The binder covers a face of the chaperone NapD from Oryzomicrobium that is built mostly of β-strands, with a few loop residues at its rim. Nonpolar side chains share this surface with histidines and acidic groups.

Target sequence: MNLASLVVRAQPAKMAVLRDALLAIPGTEIHAETEDGRMIVTLEDTPEQPVSAALTRVQQLEPVICVTLAYEHTEIEAASADASPLSAAAPASGATPESARKIQEA

The starting design, an 82-residue minibinder: SKTLNLTFRFEFEVDDDGDEETIIEEISATFNLDEDSKEELEKQAEELMKQAKEIAKKGGKEGEKAVHEVKAFFKAILEFLN

Predicted structure:
Amino acid sequence: MNLASLVVRAQPAKMAVLRDALLAIPGTEIHAETEDGRMIVTLEDTPEQPVSAALTRVQQLEPVICVTLAYEHTEIEAASADASPLSAAAPASGATPESARKIQEA
Amino acid sequence: SKTLNLTFRFEFEVDDDGDEETIIEEISATFNLDEDSKEELEKQAEELMKQAKEIAKKGGKEGEKAVHEVKAFFKAILEFLN
Repeated sequence: MNLASLVVRAQPAKMAVLRDALLAIPGTEIHAETEDGRMIVTLEDTPEQPVSAALTRVQQLEPVICVTLAYEHTEIEAASADASPLSAAAPASGATPESARKIQEA
Repeated sequence: SKTLNLTFRFEFEVDDDGDEETIIEEISATFNLDEDSKEELEKQAEELMKQAKEIAKKGGKEGEKAVHEVKAFFKAILEFLN
């Protein structure tokens, strides 16, 4: 079983939209929200979608400013290191400045 | 002062005696971000872990998942507090 926890940051005005979008992603749960636009979110594997795909979908959601990976439990069975790139994917969340630019348009 | 109020809900479906029953276990915590030190917040999180382990005894394999979820949440709180 793979599991990850995230701190998701969004503009406070878009929290309701973010919540609805997150709940549409299989294996995603919201555990806490703050008034300053942060959410604690967990992702787990489902038959429909692995955690890595769910993480990518979360990062691509329009209301999301950034995502910080706080915890990851990954069962690694092969030398393919897709889970390792996810742990190092923090640069990828910043490697696409245009996704971060969406917050500037608001 | 700022407080963070958190609720974990664990739902276990129990099929004893042919009746489907949902057992809901709930853990609530309040973190006082302005008043409590990080060490006190860590102690509160450790008590949550103990409560999660008690719930795990009720849920068997679902309980093991609950422990991982509480740990994931605890790590997220620590990241959030940084």

At the outset, the binder's second helix lies across this face, reaching from target M1 and H73, past L3, Y71 and I40, to V7 and R38. All structures and binding effects here come from computed models of the interface, and none is measured. Each round edits the parent, meaning the best design so far.

What happens with A76V+I77V, when both helix residues face target I40, A76 closely and I77 only faintly? The modelled interface deteriorates, and the variant has no reliable placement on the target. Valine may crowd position 76, and it favors helices less than alanine does, but either edit could be responsible.

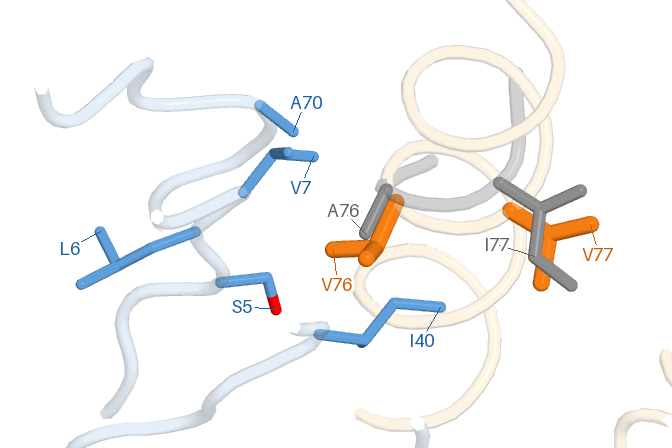
A76V+I77V near target S5, V7 and I40, with old side chains gray, new ones orange and target residues blue. The close-ups each come from a single predicted structure, whose polar contacts are dashed; the text goes by what most predictions agree on, which may be fewer bonds.

How does F73H+K75Q fare, given that binder F73 rests against target H31 and I40, and K75 against target A70 and Y71? It is expected to be a weaker binder, and its position becomes uncertain. A polar ring at 73 may suit this partly nonpolar patch poorly, though the two edits are not separated.

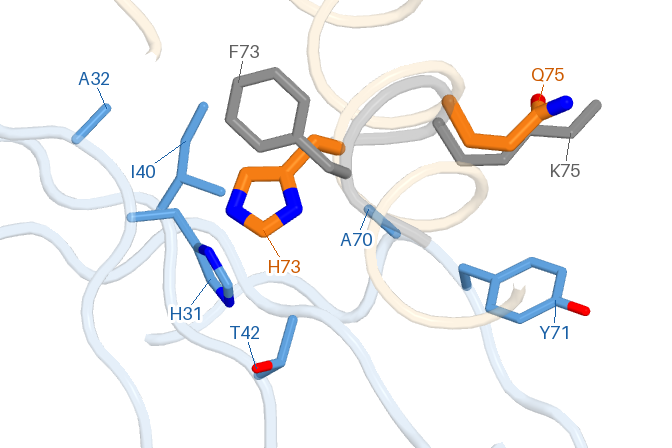
F73H+K75Q laid onto the earlier pose, beside target H31, I40, A70 and Y71.

Does E11T matter, at a site in the binder's first strand with no lasting target contact? Predicted affinity decreases, and no dependable pose emerges. The contacts do not explain why.

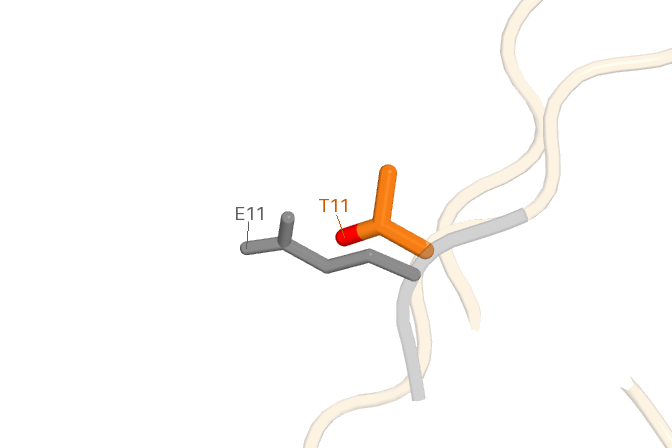
E11T laid onto the earlier pose, with no target residue close enough to draw.

What about F8Y+A76S, which adds hydroxyls to a strand residue that grazes target H31 and to the alanine over target I40? The pair is predicted to be damaging and leaves the docking unresolved. Burying a hydroxyl against isoleucine could be costly, although F8Y may contribute too.

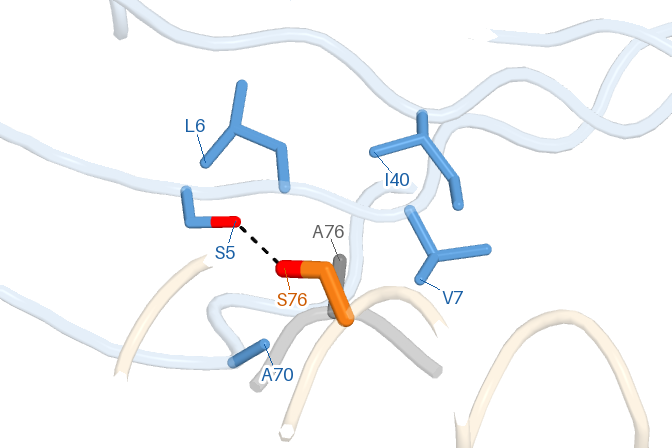
A76S with target S5, V7, I40 and A70.

Binder E69 leans on target L3 and sits near the like-charged target E44, so what does E69G do? The modelled interface deteriorates, with no trustworthy pose. Glycine removes the repulsion, but it also gives up the side chain and probably loosens the helix.

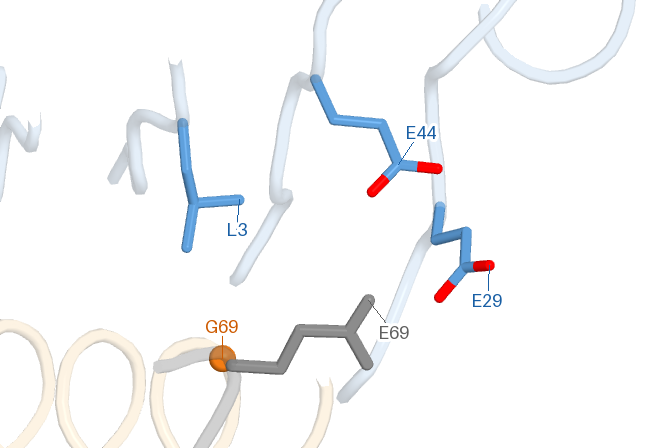
E69G laid onto the earlier pose, near target L3, E29 and E44.

How does E69D+K71R+A72S compare? Binder E69 touches target L3, K71 touches target Y71, and A72 touches both while its backbone hydrogen-bonds to target S5. Predicted affinity falls, and the binder cannot be placed with assurance. Aspartate keeps the negative charge and serine adds polarity at a snug site, but no single edit can be blamed.

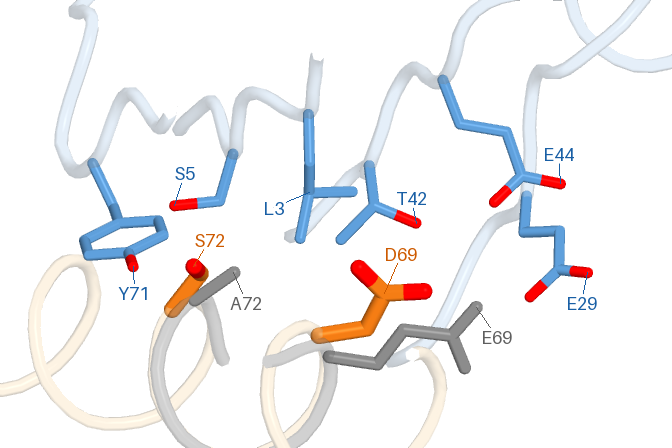
E69D and A72S laid onto the earlier pose, with target L3, S5, E44 and Y71.

What does F73I make of the place where phenylalanine meets target H31 and I40? The modelled interface improves, and this variant becomes the parent. The binder shifts, and I73 keeps the contact with H31 but not with I40. A smaller side chain that is still nonpolar may let the helix seat better.

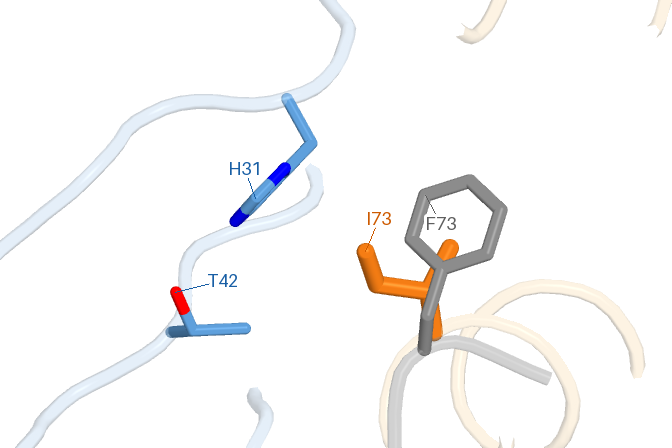
F73I beside target H31 and T42, with the old binder laid onto the new pose.

What follows from A72V, at the alanine that meets target L3 and Y71 and bonds through its backbone to S5? Predicted affinity decreases sharply, and no convincing pose remains. The helix probably runs too close to the sheet here to accept a larger side chain.

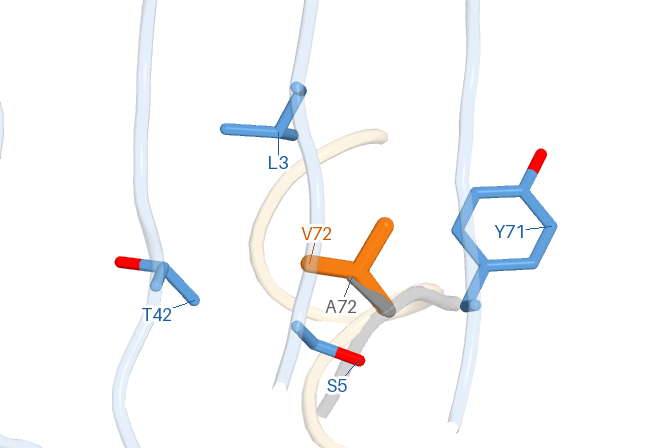
A72V among target L3, S5, T42 and Y71.

How does K71Y behave, with the binder's lysine lying along target Y71? It is predicted to be tolerated, with no clear gain, so the parent stays. The pose moves, and the new tyrosine touches the same target ring. Either a lysine's carbon chain or an aromatic ring seems able to supply that contact.

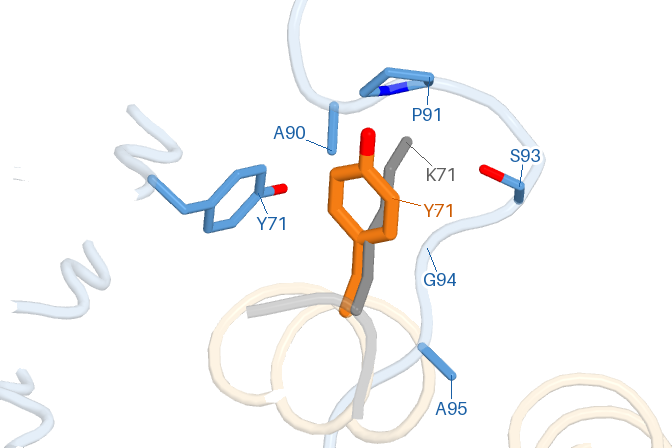
K71Y near target Y71, P91 and A95, with the old binder laid onto the new pose.

What comes of shortening two acids with E42D+E79D? Binder E42, in the first helix, has no persistent target contact, while E79 lies against target V7 and T68. The variant is expected to be a weaker binder, and its placement is unclear. Aspartate may fall short of those residues or weaken either helix.

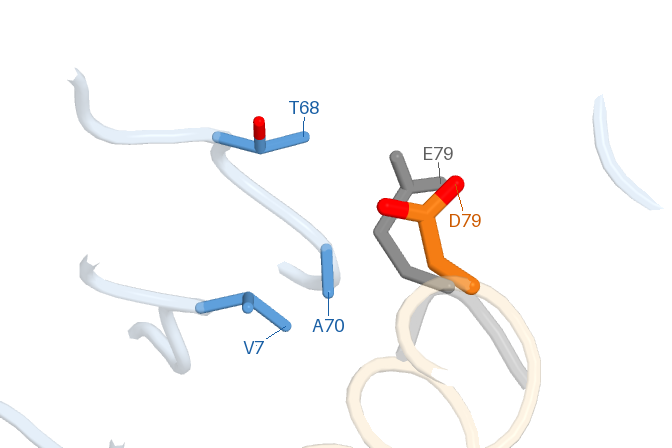
E79D laid onto the earlier pose, by target V7, T68 and A70.

What does E69K do at the glutamate that touches target L3? Predicted affinity increases, and the edit joins the parent. K69 forms salt bridges with target E29 and E44. Since glycine fared poorly here, the benefit likely comes from a long, positive side chain reaching both acids, beyond simply removing a negative charge.

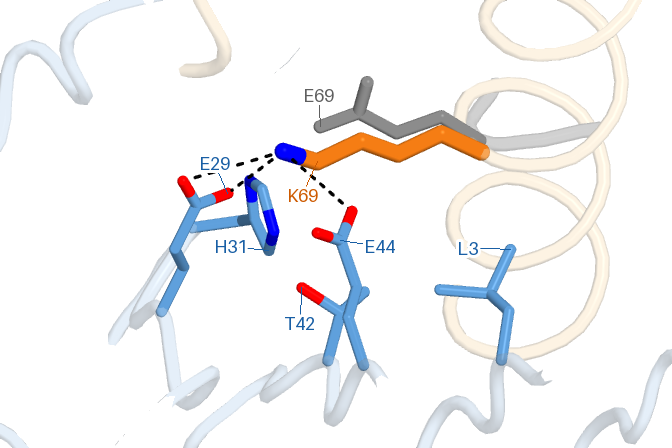
E69K with target L3, E29 and E44, the old binder laid onto the new pose.

Binder H68 hydrogen-bonds to target Y71 and touches target H73, so how does H68I turn out? It is predicted to be advantageous and is carried forward. I68 contacts target M1 and H73, while binder L6 gains target A32 and K69 picks up target L3. Nonpolar contact at this rim appears to outweigh the lost hydrogen bond.

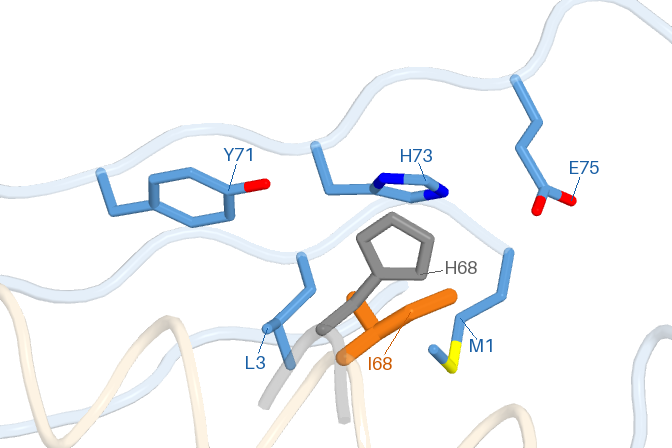
H68I beside target M1, L3, Y71 and H73.

Does K2N+E11N change anything, when neither the loop lysine nor the strand glutamate holds a target contact? The modelled interface improves, and both edits enter the parent. Neither asparagine makes a sustained contact, so the gain is unexplained and cannot be assigned to one of them.

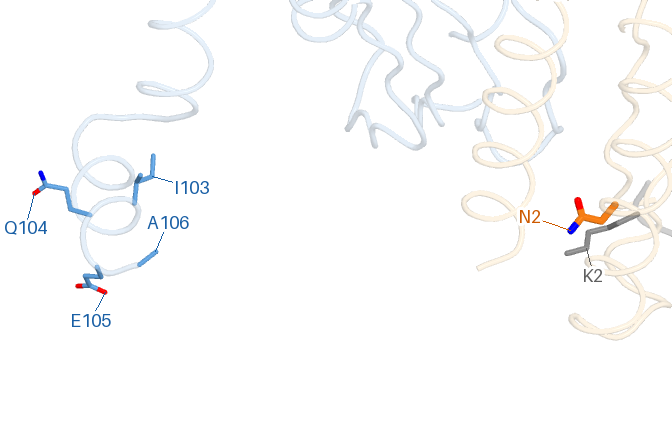
K2N with target I103, Q104, E105 and A106.

What results from A72F, which puts a ring in place of the alanine beside target L3, S5 and Y71? The variant is expected to be a much weaker binder. F72 keeps those contacts and adds target A4, and binder L6 reaches target H31. However, the binder shifts, I68 loses target H73, and F80 loses its backbone hydrogen bond to target R38. As with valine, extra bulk seems to unseat the helix.

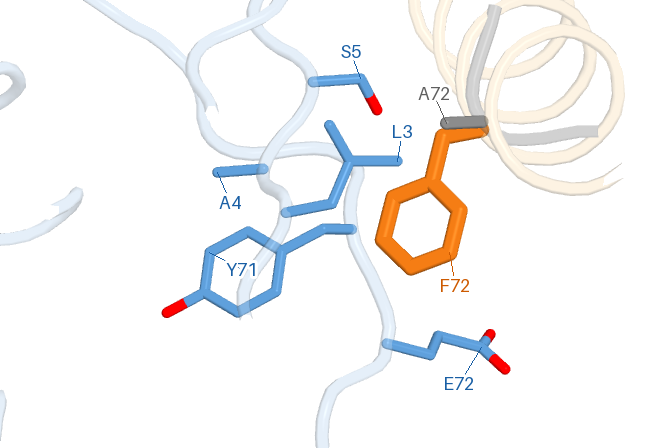
A72F with target L3, A4, S5 and Y71, the old binder laid onto the new pose.

How does I68W+F80H fare? Binder I68 touches target M1 and H73, while F80 nestles among target V7, T34, R38 and I40, with a backbone hydrogen bond to R38. The modelled interface deteriorates severely. In the altered pose, W68 keeps only H73, and H80 moves over to target T68 and A70. Binder L6 and L81 find new contacts, but A72 loses target L3, and E79 loses target V7 and T68. Bulk at 68, polarity at 80 or both may be the cause.

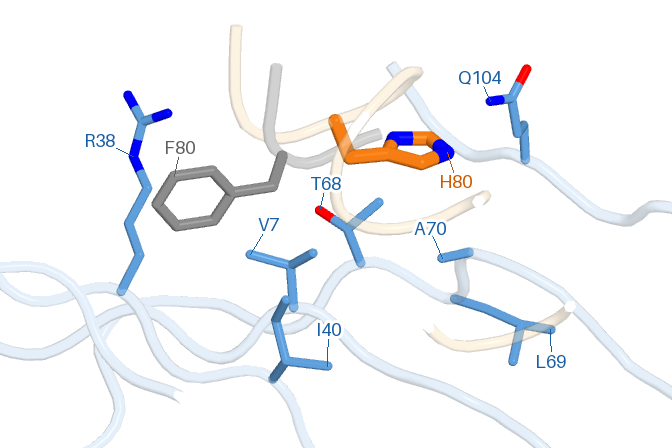
F80H with target V7, R38, I40, T68 and A70.

What happens when A76G removes the methyl group resting on target I40? Predicted affinity decreases. G76 only skims target S5, V7, I40 and A70, and as the binder moves, I73 loses a contact with target T42 while L6 gains target H31. Taken with the valine and serine variants, this suggests that alanine offers the best balance of size and helix preference among those tried.

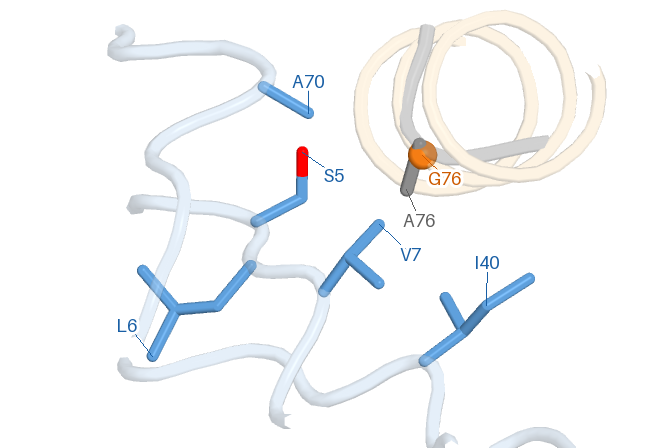
A76G facing target S5, V7, I40 and A70.

What is the effect of K75N, where the lysine spans target A70 and Y71? Predicted affinity is essentially unchanged, and the parent is retained. The pose adjusts, and N75 touches only Y71, so the lysine's length and charge appear dispensable.

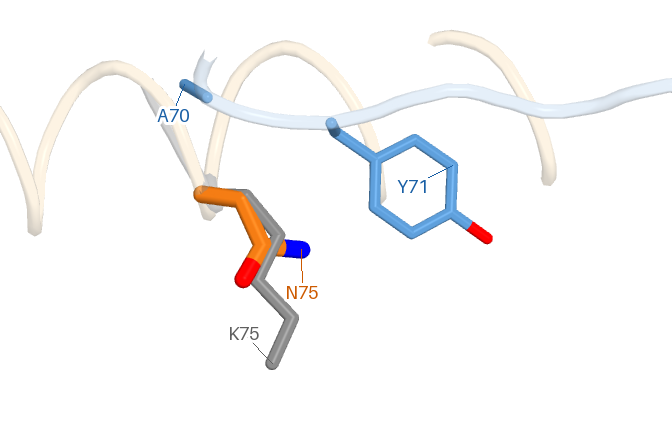
K75N by target A70 and Y71, with the old binder laid onto the new pose.

How does F10I+K53L+F80L work out? Binder F10, in the first strand, and K53, in the first helix, make no regular target contact, whereas F80 sits among target V7, T34, R38 and I40. The combination is predicted to be advantageous and becomes the parent. L80 keeps all of those contacts, including the backbone bond to R38. Binder N2 now hydrogen-bonds to the backbone of target D36, and T3 pairs backbones with target E35, although K71, A72 and I73 lose target Y71, L3 and T42 respectively. Closer pairing along the strand edge may explain the gain, but no edit can claim it alone.

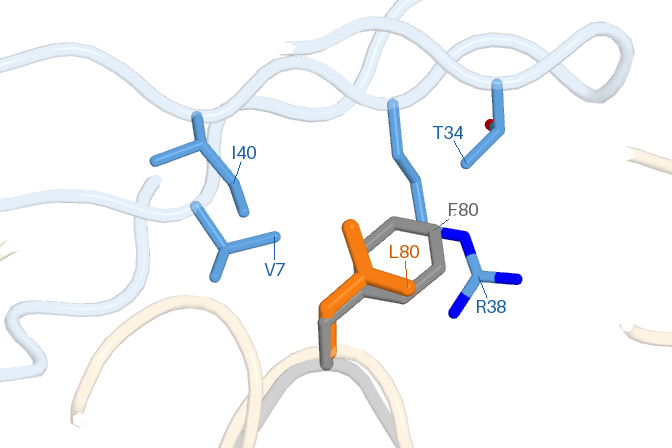
F80L among target V7, T34, R38 and I40, with the old binder laid onto the new pose.

And S1N+I73V, where binder S1 brushes target E35 and I73 lies against target H31? The pair is predicted to be tolerated, ranking about level with the parent, and is not kept. Both contacts persist, and binder T3 gains a hydrogen bond to E35. Valine seems to serve much as isoleucine does.

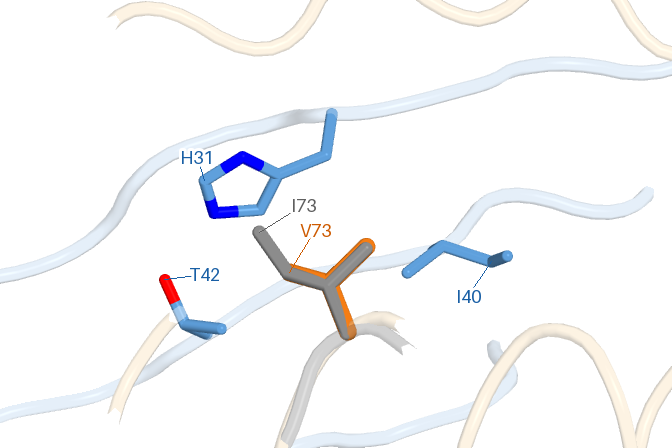
I73V near target H31, I40 and T42.

The best design overall carries K2N+F10I+E11N+K53L+H68I+E69K+F73I+F80L. It has a confidently modelled interface and is expected to be a much stronger binder than the starting design.

Final sequence: SNTLNLTFRINFEVDDDGDEETIIEEISATFNLDEDSKEELEKQAEELMKQALEIAKKGGKEGEKAVIKVKAIFKAILELLN

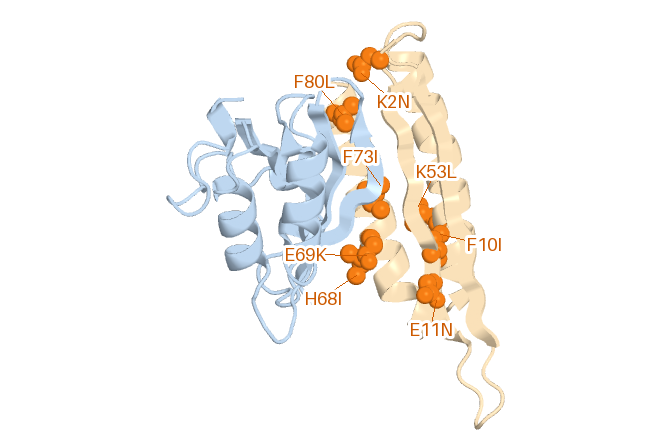
The whole final complex, with the target pale blue, the binder pale orange and side chains that differ from the start as orange spheres.

The predictions favor a binder that holds this target with both a strand and a helix. Along the strand, binder T3, N5 and T7 pair backbones with target E35, E33 and H31. L4, L6 and F8 add side-chain contacts along that edge, and N2 hydrogen-bonds to the target loop at E35 and D36.

On the helix, the models prefer isoleucine at binder position 68, against target M1 and H73, and lysine at 69, facing target E29 and E44. They favor alanine at 72 and 76, where the helix approaches the sheet, and a branched nonpolar residue at 73, beside target H31. Glutamate at 79 keeps contact with target V7 and T68, and leucine or phenylalanine at 80 fills the site bounded by target V7, T34, R38 and I40. Binder positions 71 and 75 appear more forgiving.

The clearest things to avoid, by these predictions, are extra bulk at 72, glycine at 69 or 76, and negative charge facing the target's acidic pair. Histidine at 73 or 80 and tryptophan at 68 are also suspect, though each was tried only alongside another edit.